Student: What is the target?

Tutor: RlmJ, a bacterial enzyme that methylates an adenine in 23S ribosomal RNA.

Student: Here is the target sequence: MVERLGLYPGSPAIAAASLRANDRLIACERHPEDAATLKRNFVGVANVAVHERDGFTALRAFLPPPEKRALVLIDPPFEATDEFATLAKSLIGAFEKFKSGVYVVWYPVKHRAPARAFFETIALSKIRDVINVEFLLRPPVDPTRLNGCGLMIVNPPYGFEAAALPILNALSNIFGEPGGAAQIERLVDE

And the starting binder: GRIIIIVNHPPPPDEEVAEFLERVREVVEEVLEKRENDDDNFLDQVVFLLALKLAEGAFRRRDRQ

The two are predicted to dock like this:
């Protein structure tokens, strides 16, 4: 297992290791060099497809999928200034095409304000059943540091909060610094 | 079957981070194994990916400049 993660191309490798025989994975990468590396890593893996595409455009192309259950991991690099705004627009559009998907959105926490504005945008949309999982290494007071990160989950599977809580506690024990925190918060009811 | 769609992921971590994430994976799997297994593994798959993504993000966040 360590050897597999030693060749770790990020979230796609982790997801691929969890696939069952009838599952499939689509990974989209906009950067040509990263896409080429990812394609090489999955050569000969039949149920994994890698596309060199803008991820947000790709969501429109792949949704709704023929599968009944879907997990959509939106894992932005946060290279652009307005990426939270683009992310919100893209997530809202994806949800309109496929309301039953489990959408998981990663975001950084340097300072809380950009993520709060993003949450507010989602809360004012038609999207329902949203929770937020936030993991802070330290108090988010120095905006020049990455002080933590979070995941916003749309349509969390039944039992998600109970399953996730022990894992958050374990991560806090491994990573936590004074003033750090981990929490689950419901942002939007069903 | 089911589908996982991943968009806009960060570049692969270096060997030190990957080795650390493997240790985190072991802890997460141990926690998940203690749950009742009455359902298919979709919930566990979602939680597993979330946990590793949180750990990765907290540990090695970098600008791509």
């Amino acid at each position: 297992m360590v050897e597999r993660l030693g060749l770790y191309p990020g979230s796609p490798a982790i997801a691929a290791a969890s696939l069952r025989a009838n599952d499939r994975l689509i990974a989209c990468e906009r950067h040509p060099e990263d896409a080429a590396t990812l394609k090489r890593n999955f050569v000969g893996v039949a149920n994994v497809a890698v596309h060199e595409r803008d991820g947000f455009t790709a969501l429109r192309a792949f949704l709704p999928p023929p599968e009944k259950r879907a997990l959509v991991l939106i894992d932005p690099p946060f290279e652009a200034t307005d990426e939270f705004a683009t992310l919100a627009k893209s997530l809202i559009g994806a949800f309109e095409k496929f309301k039953s998907g489990v959408y998981v959105v990663w975001y950084p926490v340097k300072h809380r304000a950009p993520a709060r504005a993003f949450f507010e945008t989602i809360a004012l949309s038609k999207i329902r059943d949203v929770i937020n999982v936030e993991f802070l290494l330290r108090p988010p007071v120095d905006p020049t540091r990455l002080n933590g990160c979070g995941l916003m989950i749309v349509n969390p599977p039944y039992g998600f909060e109970a399953a996730a809580l022990p894992i958050l506690n374990a991560l806090s024990n491994i990573f936590g610094e004074p003033g750090g925190a981990a929490q689950i918060e419901r942002l939007v009811d069903e | 079957g089911r589908i996982i769609i991943i968009v806009n992921h960060p570049p692969p971590p270096d060997e030190e981070v990957a080795e650390f994430l493997e240790r985190v994976r072991e802890v997460v799997e141990e926690v998940l194994e203690k749950r009742e297994n009455d359902d298919d593994n979709f919930l566990d798959q979602v939680v597993f990916l979330l946990a590793l993504k949180l750990a990765e993000g907290a540990f090695r966040r970098r600008d791509r400049q």

Where do they meet?

Tutor: The binder's strand pairs with target strands around Ile26 and Leu73, while its two helices cover a largely hydrophobic surface including target Phe135, Phe160 and Phe175. All structures and outcomes here are computed, not measured. Substitutions are always in the binder.

Student: What happens with Lys53 to Pro and Ala58 to Ile?

Tutor: In the second helix, Lys53 salt-bridges target Asp75, and Ala58 touches target Phe135 and Leu137. Predicted binding is about unchanged, so the starting design remains the current lead. Proline loses the bridge, and isoleucine finds no new partners.

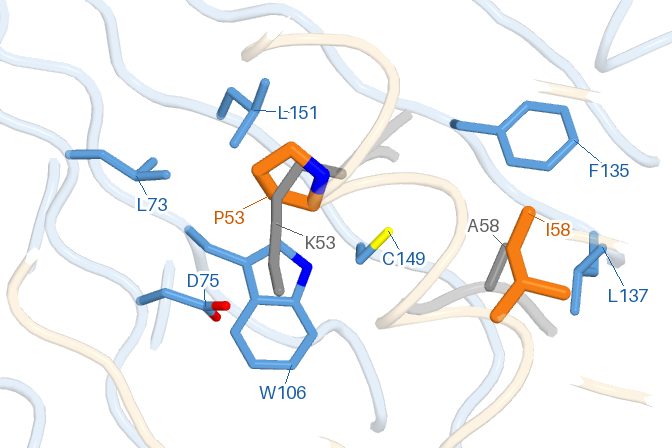
Lys53 to Pro and Ala58 to Ile near target Asp75 and Phe135, with old side chains gray, new ones orange and target residues blue. The close-ups each come from a single predicted structure, whose polar contacts are dashed; the description keeps to bonds found in a majority of the models.

Student: And Leu21 to Met with Leu43 to Lys?

Tutor: Leu21, in the first helix, touches target Tyr8; Leu43, in the second, covers target Pro157, Gly159, Phe160 and Ala163. The calculation has no real preference. Both replacements keep similar contacts, lysine's long hydrocarbon stem perhaps standing in for leucine.

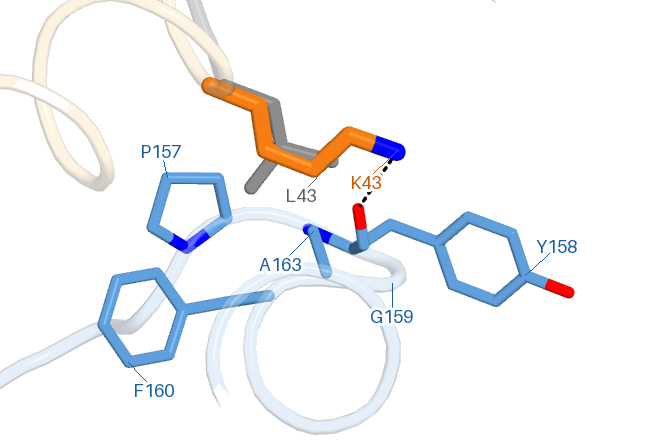
Leu43 to Lys beside target Pro157 and Phe160.

Student: How about Arg2 to Lys with Ala58 to Leu?

Tutor: Arg2, just before the strand, salt-bridges target Asp23 but lies near the like-charged target Arg20; Ala58 touches target Phe135 and Leu137. This variant is strongly favored by the calculation and becomes the current lead. Lysine keeps the bridge without crowding Arg20, while leucine also reaches target Gly148, Cys149 and Phe175. Less repulsion and fuller packing could both contribute.

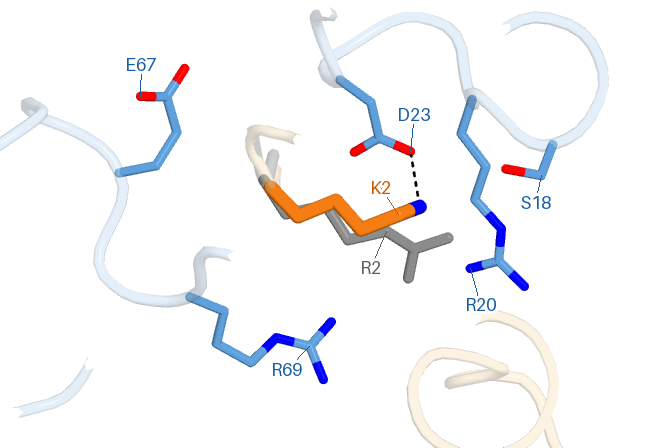
Arg2 to Lys near target Arg20 and Asp23.

Student: Lys53 to Ser, Ala55 to Ile, Glu56 to Met and Gly57 to Leu?

Tutor: Along the second helix, Lys53 bridges target Asp75, Ala55 touches target Phe175, Glu56 touches target Tyr8, and Gly57 grazes target Trp106. Together these are predicted to weaken binding greatly. The larger residues find contacts, but binder Leu58 loses target Phe175, suggesting that bulk displaces the helix. Serine drops the bridge, though that loss was tolerated with proline.

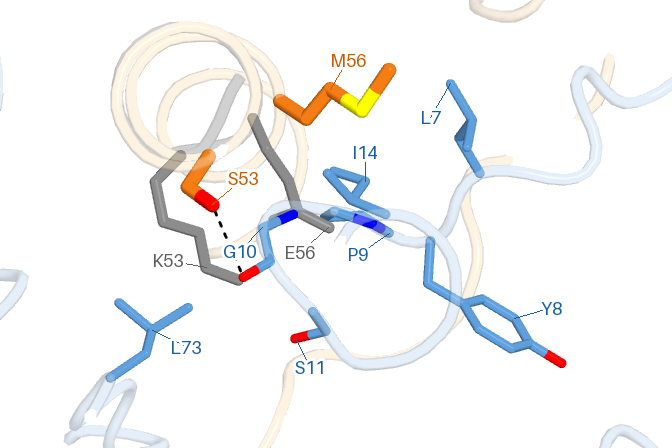
Glu56 to Met and Lys53 to Ser near target Tyr8, Ser11 and Ile14.

Student: What about Glu19 to His and Glu56 to Asn?

Tutor: Glu19, in the first helix, brushes target Gly6 and Leu7; Glu56 rests on target Tyr8. The calculation disfavors the pair. Neither replacement holds a steady contact, and binder Leu21 loses Tyr8, so the grip on that loop may loosen.

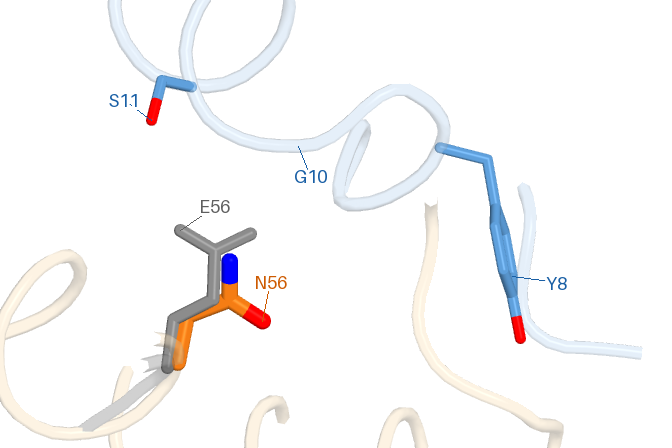
Glu56 to Asn near target Tyr8 and Ser11.

Student: Glu19 to Arg with Val47 to Pro?

Tutor: Glu19 has only those glancing contacts, while Val47 sits against target Phe160 and Ala163. This variant is heavily disfavored, and the calculation cannot place it reliably. Proline might disrupt the second helix, but there are no dependable contacts to judge by.

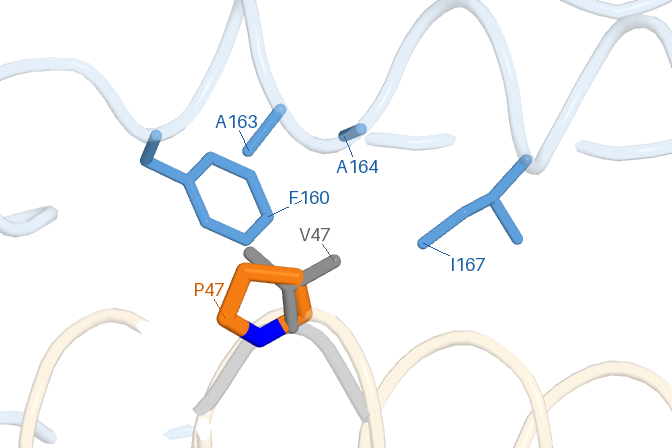
Val47 to Pro near target Phe160 and Ala163.

Student: And Ile6 to Met with Glu56 to Ile?

Tutor: Ile6, on the strand, meets target Pro12, Leu25 and Leu73; Glu56 touches target Tyr8. Predicted binding weakens sharply. Methionine adds target Ser11 and Ala15, but isoleucine leaves Tyr8, and binder Ile4, Lys53 and Leu54 each lose some packing. Those losses may outweigh the gain.

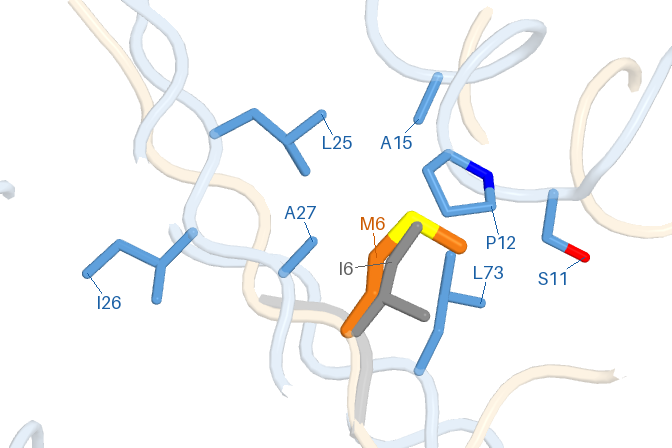
Ile6 to Met among target Pro12, Leu25 and Leu73.

Student: How do His9 to Arg and Leu43 to Ala fare?

Tutor: His9, just past the strand, hydrogen-bonds to target Glu29 and the backbone of target Asp75; Leu43 covers the patch around target Phe160. The calculation strongly disfavors them. Arginine salt-bridges Glu29 but loses the backbone bond, and alanine keeps only target Pro157. Either loss could matter.

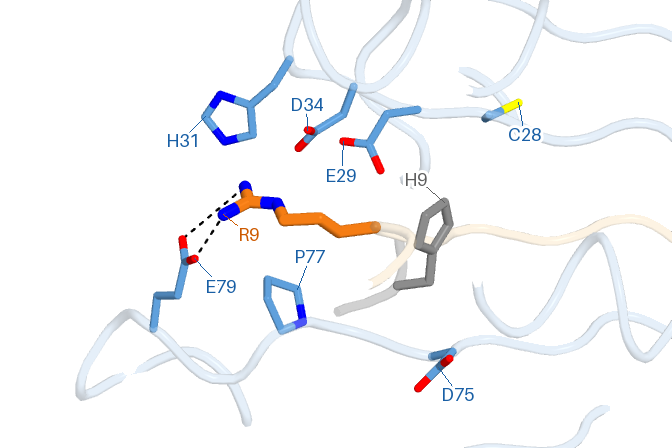
His9 to Arg near target Glu29 and Asp75.

Student: Ala18 to Gly with Leu21 to Arg?

Tutor: Both contact target Tyr8, Ala18 through a backbone hydrogen bond. Binding is predicted to weaken markedly. Arginine still touches Tyr8, but glycine loses the bond, and its flexibility may unsettle the first helix.

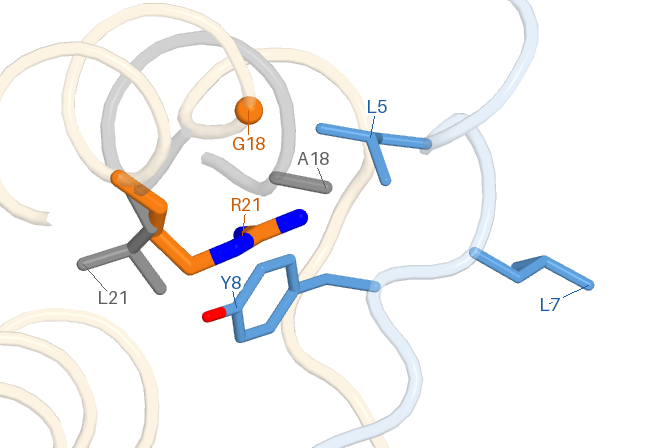
Leu21 to Arg and Ala18 to Gly near target Leu7 and Tyr8.

Student: What about Ile6 to Phe with Glu56 to Asp?

Tutor: Ile6 lies among target Pro12, Leu25 and Leu73, and Glu56 against target Tyr8. The calculation rates this about level with the current lead, which stays. Phenylalanine adds target Ala15 and Ala27, while binder Ile4 loses Ala15, so packing seems merely redistributed. Aspartate just grazes target Pro9.

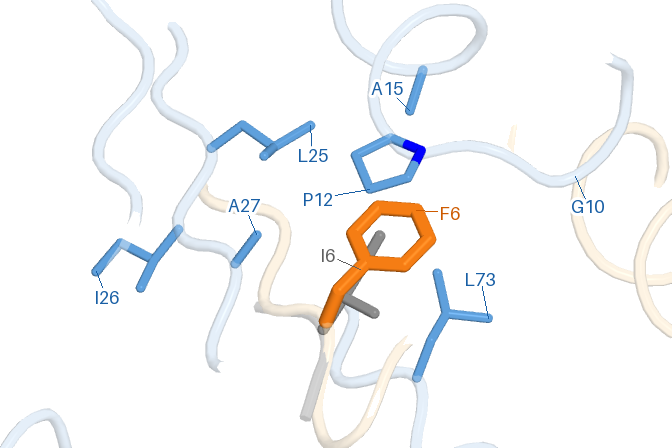
Ile6 to Phe among target Ala15, Leu25 and Ala27.

Student: Glu22 to Leu and Leu58 to Ala?

Tutor: Glu22, in the first helix, lies along target Gly6 to Tyr8; Leu58 fills the pocket by target Phe135. The pair is strongly disfavored by the calculation. Leu22 scarcely makes contact, and alanine gives up target Gly148, Cys149 and Phe175. That fits a need to fill the pocket, although position 58 never changes alone.

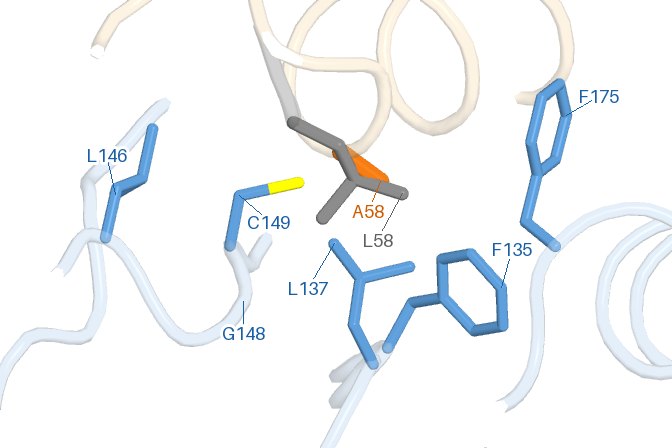
Leu58 to Ala near target Phe135, Cys149 and Phe175.

Student: And Ile3 to Val with Arg61 to Ile?

Tutor: Ile3, on the strand, touches target Arg24, Ile26 and Pro65; Arg61, late in the second helix, has no stable partner. These are predicted to strengthen binding, giving a new current lead. Valine keeps the same contacts, while isoleucine settles against target Leu137, Leu146, Gly148 and Cys149. That added hydrophobic packing is the likelier explanation.

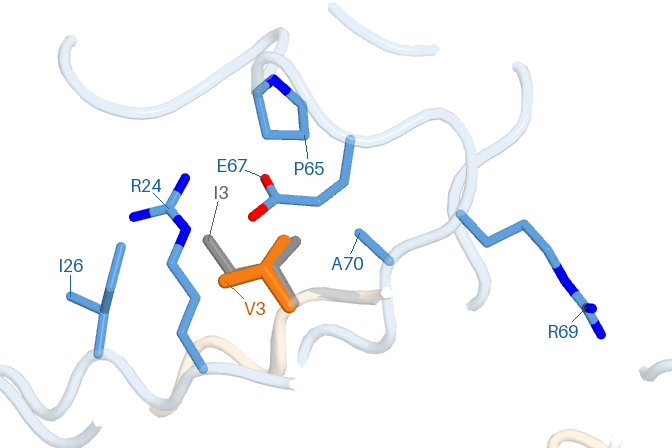
Ile3 to Val near target Arg24, Ile26 and Pro65.

Student: Leu21 to Phe, Arg25 to Pro, Gln45 to Arg and Phe59 to Ile?

Tutor: Leu21 now touches target Ile14, Arg25 grazes target Ala17, Gln45 hydrogen-bonds to target Ser18 and Asp23, and Phe59 meets target Phe175. The calculation disfavors this set by a wide margin. Arg45 bridges Asp23 but approaches the positive target Arg20, and binder Lys2 loses its own bridge to Asp23. Charge competition may hurt, as may proline within the first helix.

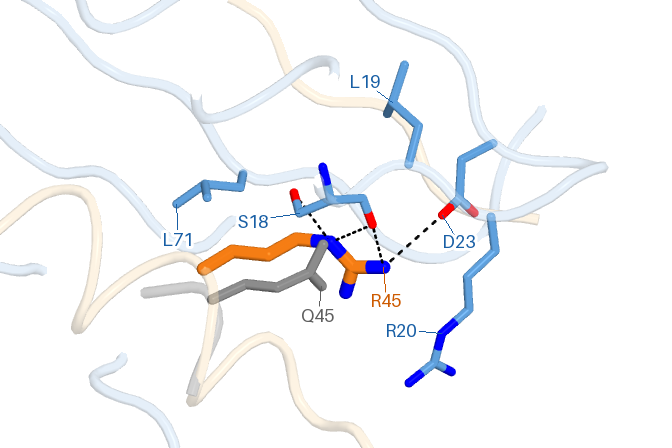
Gln45 to Arg near target Ser18, Arg20 and Asp23.

Student: How about Val7 to Leu, Asn8 to Asp, Leu43 to Gln and Leu49 to Phe?

Tutor: Val7 touches target Leu59 and Ile74, and Asn8 pairs with target Cys28's backbone. Leu43 covers target Phe160, and Leu49 meets target Leu71 and Leu73. Much weaker binding is predicted. Leu7 and Phe49 add contacts, but Asp8 loses the backbone pairing and nears the negative target Glu29, while Gln43 leaves Phe160. Repulsion is one plausible cause.

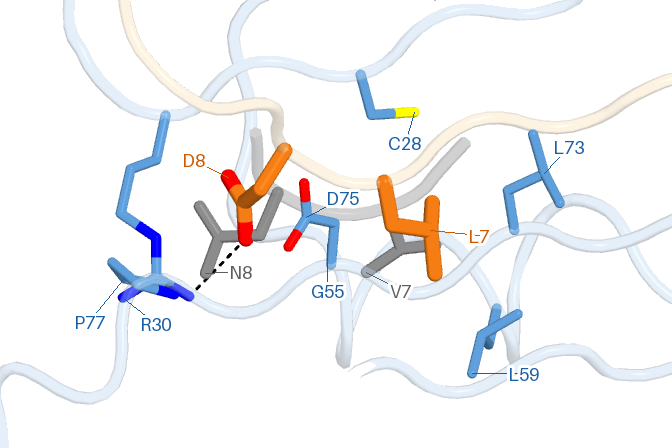
Val7 to Leu and Asn8 to Asp near target Cys28, Leu59 and Asp75.

Student: Val3 to Tyr, Glu22 to Asn, Leu50 to Trp and Leu52 to Lys?

Tutor: Val3 pairs with the backbone of target Arg69 and Leu71, and Glu22 brushes target Leu5. Leu50 nestles against target Leu151, Ile153 and Phe160, and Leu52 touches target Ile14. This combination is heavily disfavored by the calculation. Tyrosine loses the Arg69 pairing, and tryptophan extends to target Ala164 and Ile167 as binder Phe42 and Leu43 shed contacts. The rings may be too large.

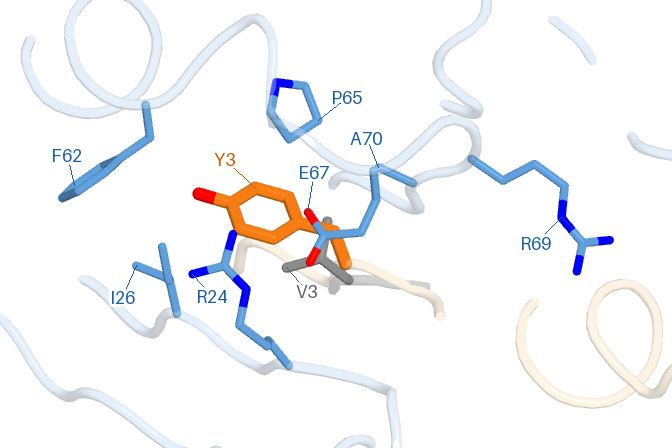
Val3 to Tyr near target Ile26, Pro65 and Arg69.

Student: What about Lys2 to Asp, Ile6 to Val, Asn8 to Gly and Asn41 to Pro?

Tutor: Lys2 bridges target Asp23, Ile6 touches target Leu25 and Leu73, Asn8 pairs with target Cys28, and Asn41 touches target Arg20. The calculation favors this variant, making it the current lead. Asp2 bridges target Arg20 and Arg69, perhaps outweighing its closeness to Asp23. Val6 and Gly8 preserve the strand pairing, and Pro41 still touches Arg20 from the start of the second helix, where proline often fits. No substitution can be credited alone.

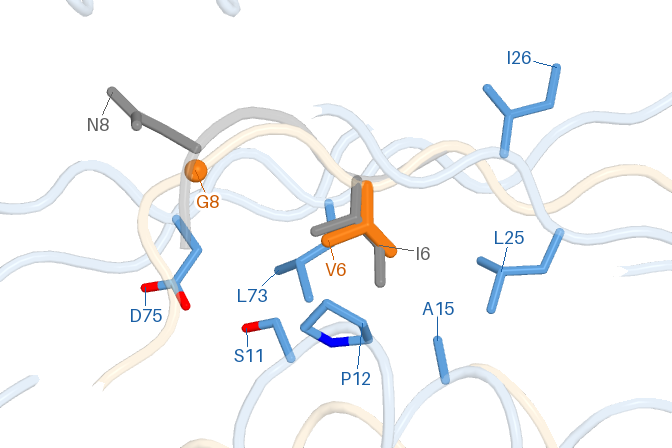
Ile6 to Val and Asn8 to Gly near target Leu25, Leu73 and Asp75.

Student: Leu21 to Phe, Arg25 to Leu, Leu58 to Phe and Phe59 to Leu?

Tutor: Leu21 touches target Leu5, Arg25 grazes target Glu3, and Leu58 and Phe59 both meet target Phe175. Predicted binding weakens greatly. The first helix finds new contacts, but Phe58 loses target Cys149 and Leu59 has no steady partner. Shape seems to matter here beyond hydrophobicity.

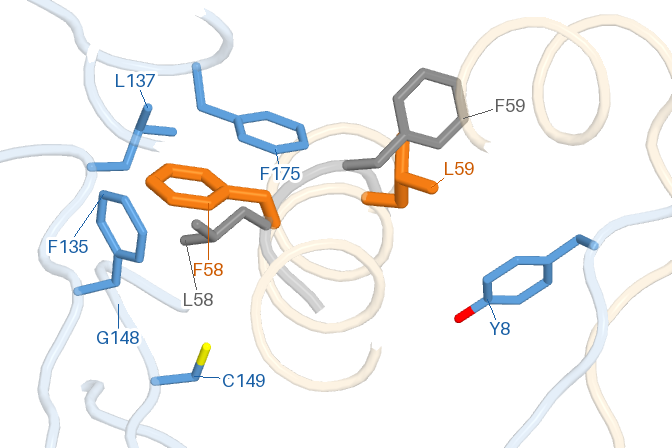
Leu58 to Phe and Phe59 to Leu near target Cys149 and Phe175.

Student: And Asp40 to Lys with Leu43 to Ala?

Tutor: Asp40, between the helices, bridges target Arg69; Leu43 covers the patch around target Phe160. Predicted binding hardly moves, and the current lead stays. Lysine trades the bridge for contact with target Tyr158, and alanine keeps only target Pro157. Since Ala43 is tolerated here, His9 to Arg looks the likelier culprit in their earlier pairing.

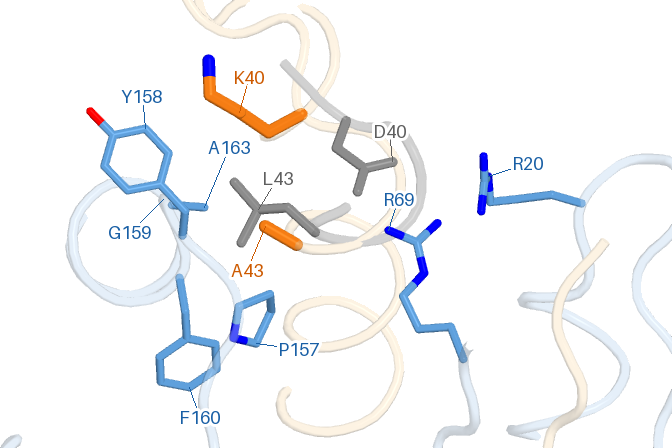
Leu43 to Ala and Asp40 to Lys near target Arg69, Tyr158 and Phe160.

Student: Which design comes out best overall?

Tutor: The current lead, carrying Asp2, Val3, Val6, Gly8, Pro41, Leu58 and Ile61. The calculation strongly favors it over the start and models its interface confidently.

Its sequence is: GDVIIVVGHPPPPDEEVAEFLERVREVVEEVLEKRENDDDPFLDQVVFLLALKLAEGLFRIRDRQ

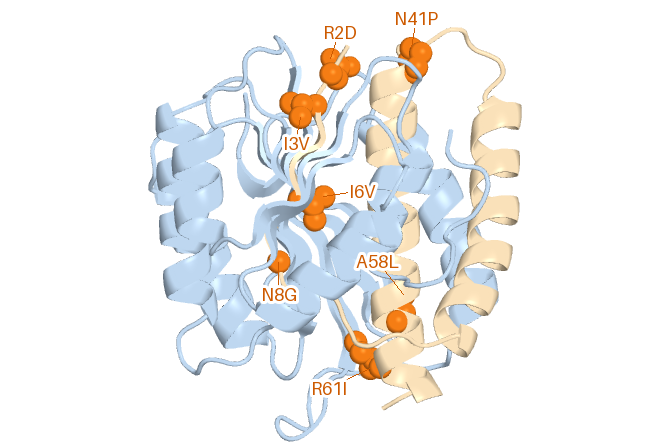
The final complex, with the target pale blue, the binder pale orange and side chains that differ from the start as orange spheres.

Student: So what does this target want from a binder?

Tutor: The predictions favor a strand with compact hydrophobic side chains at binder positions 3 to 7, paired with the target's backbone and followed by His9 near target Glu29. Binder Asp2 suits the target's neighboring arginines. On the second helix, they favor keeping Val47 and Leu50 against target Phe160, with Leu58, Phe59 and Ile61 covering the hydrophobic surface around target Phe135, Leu137 and Phe175. Binder position 43 is more forgiving.

Substitutions always come in groups, so the warnings are tentative. Disfavored variants include those with large rings at binder positions 3, 50 or 58, added bulk at 55 and 57, arginine at 9 or 45, aspartate at 8, or proline at 25 or 47. Extra contacts are no guarantee of stronger predicted binding when neighboring residues lose theirs.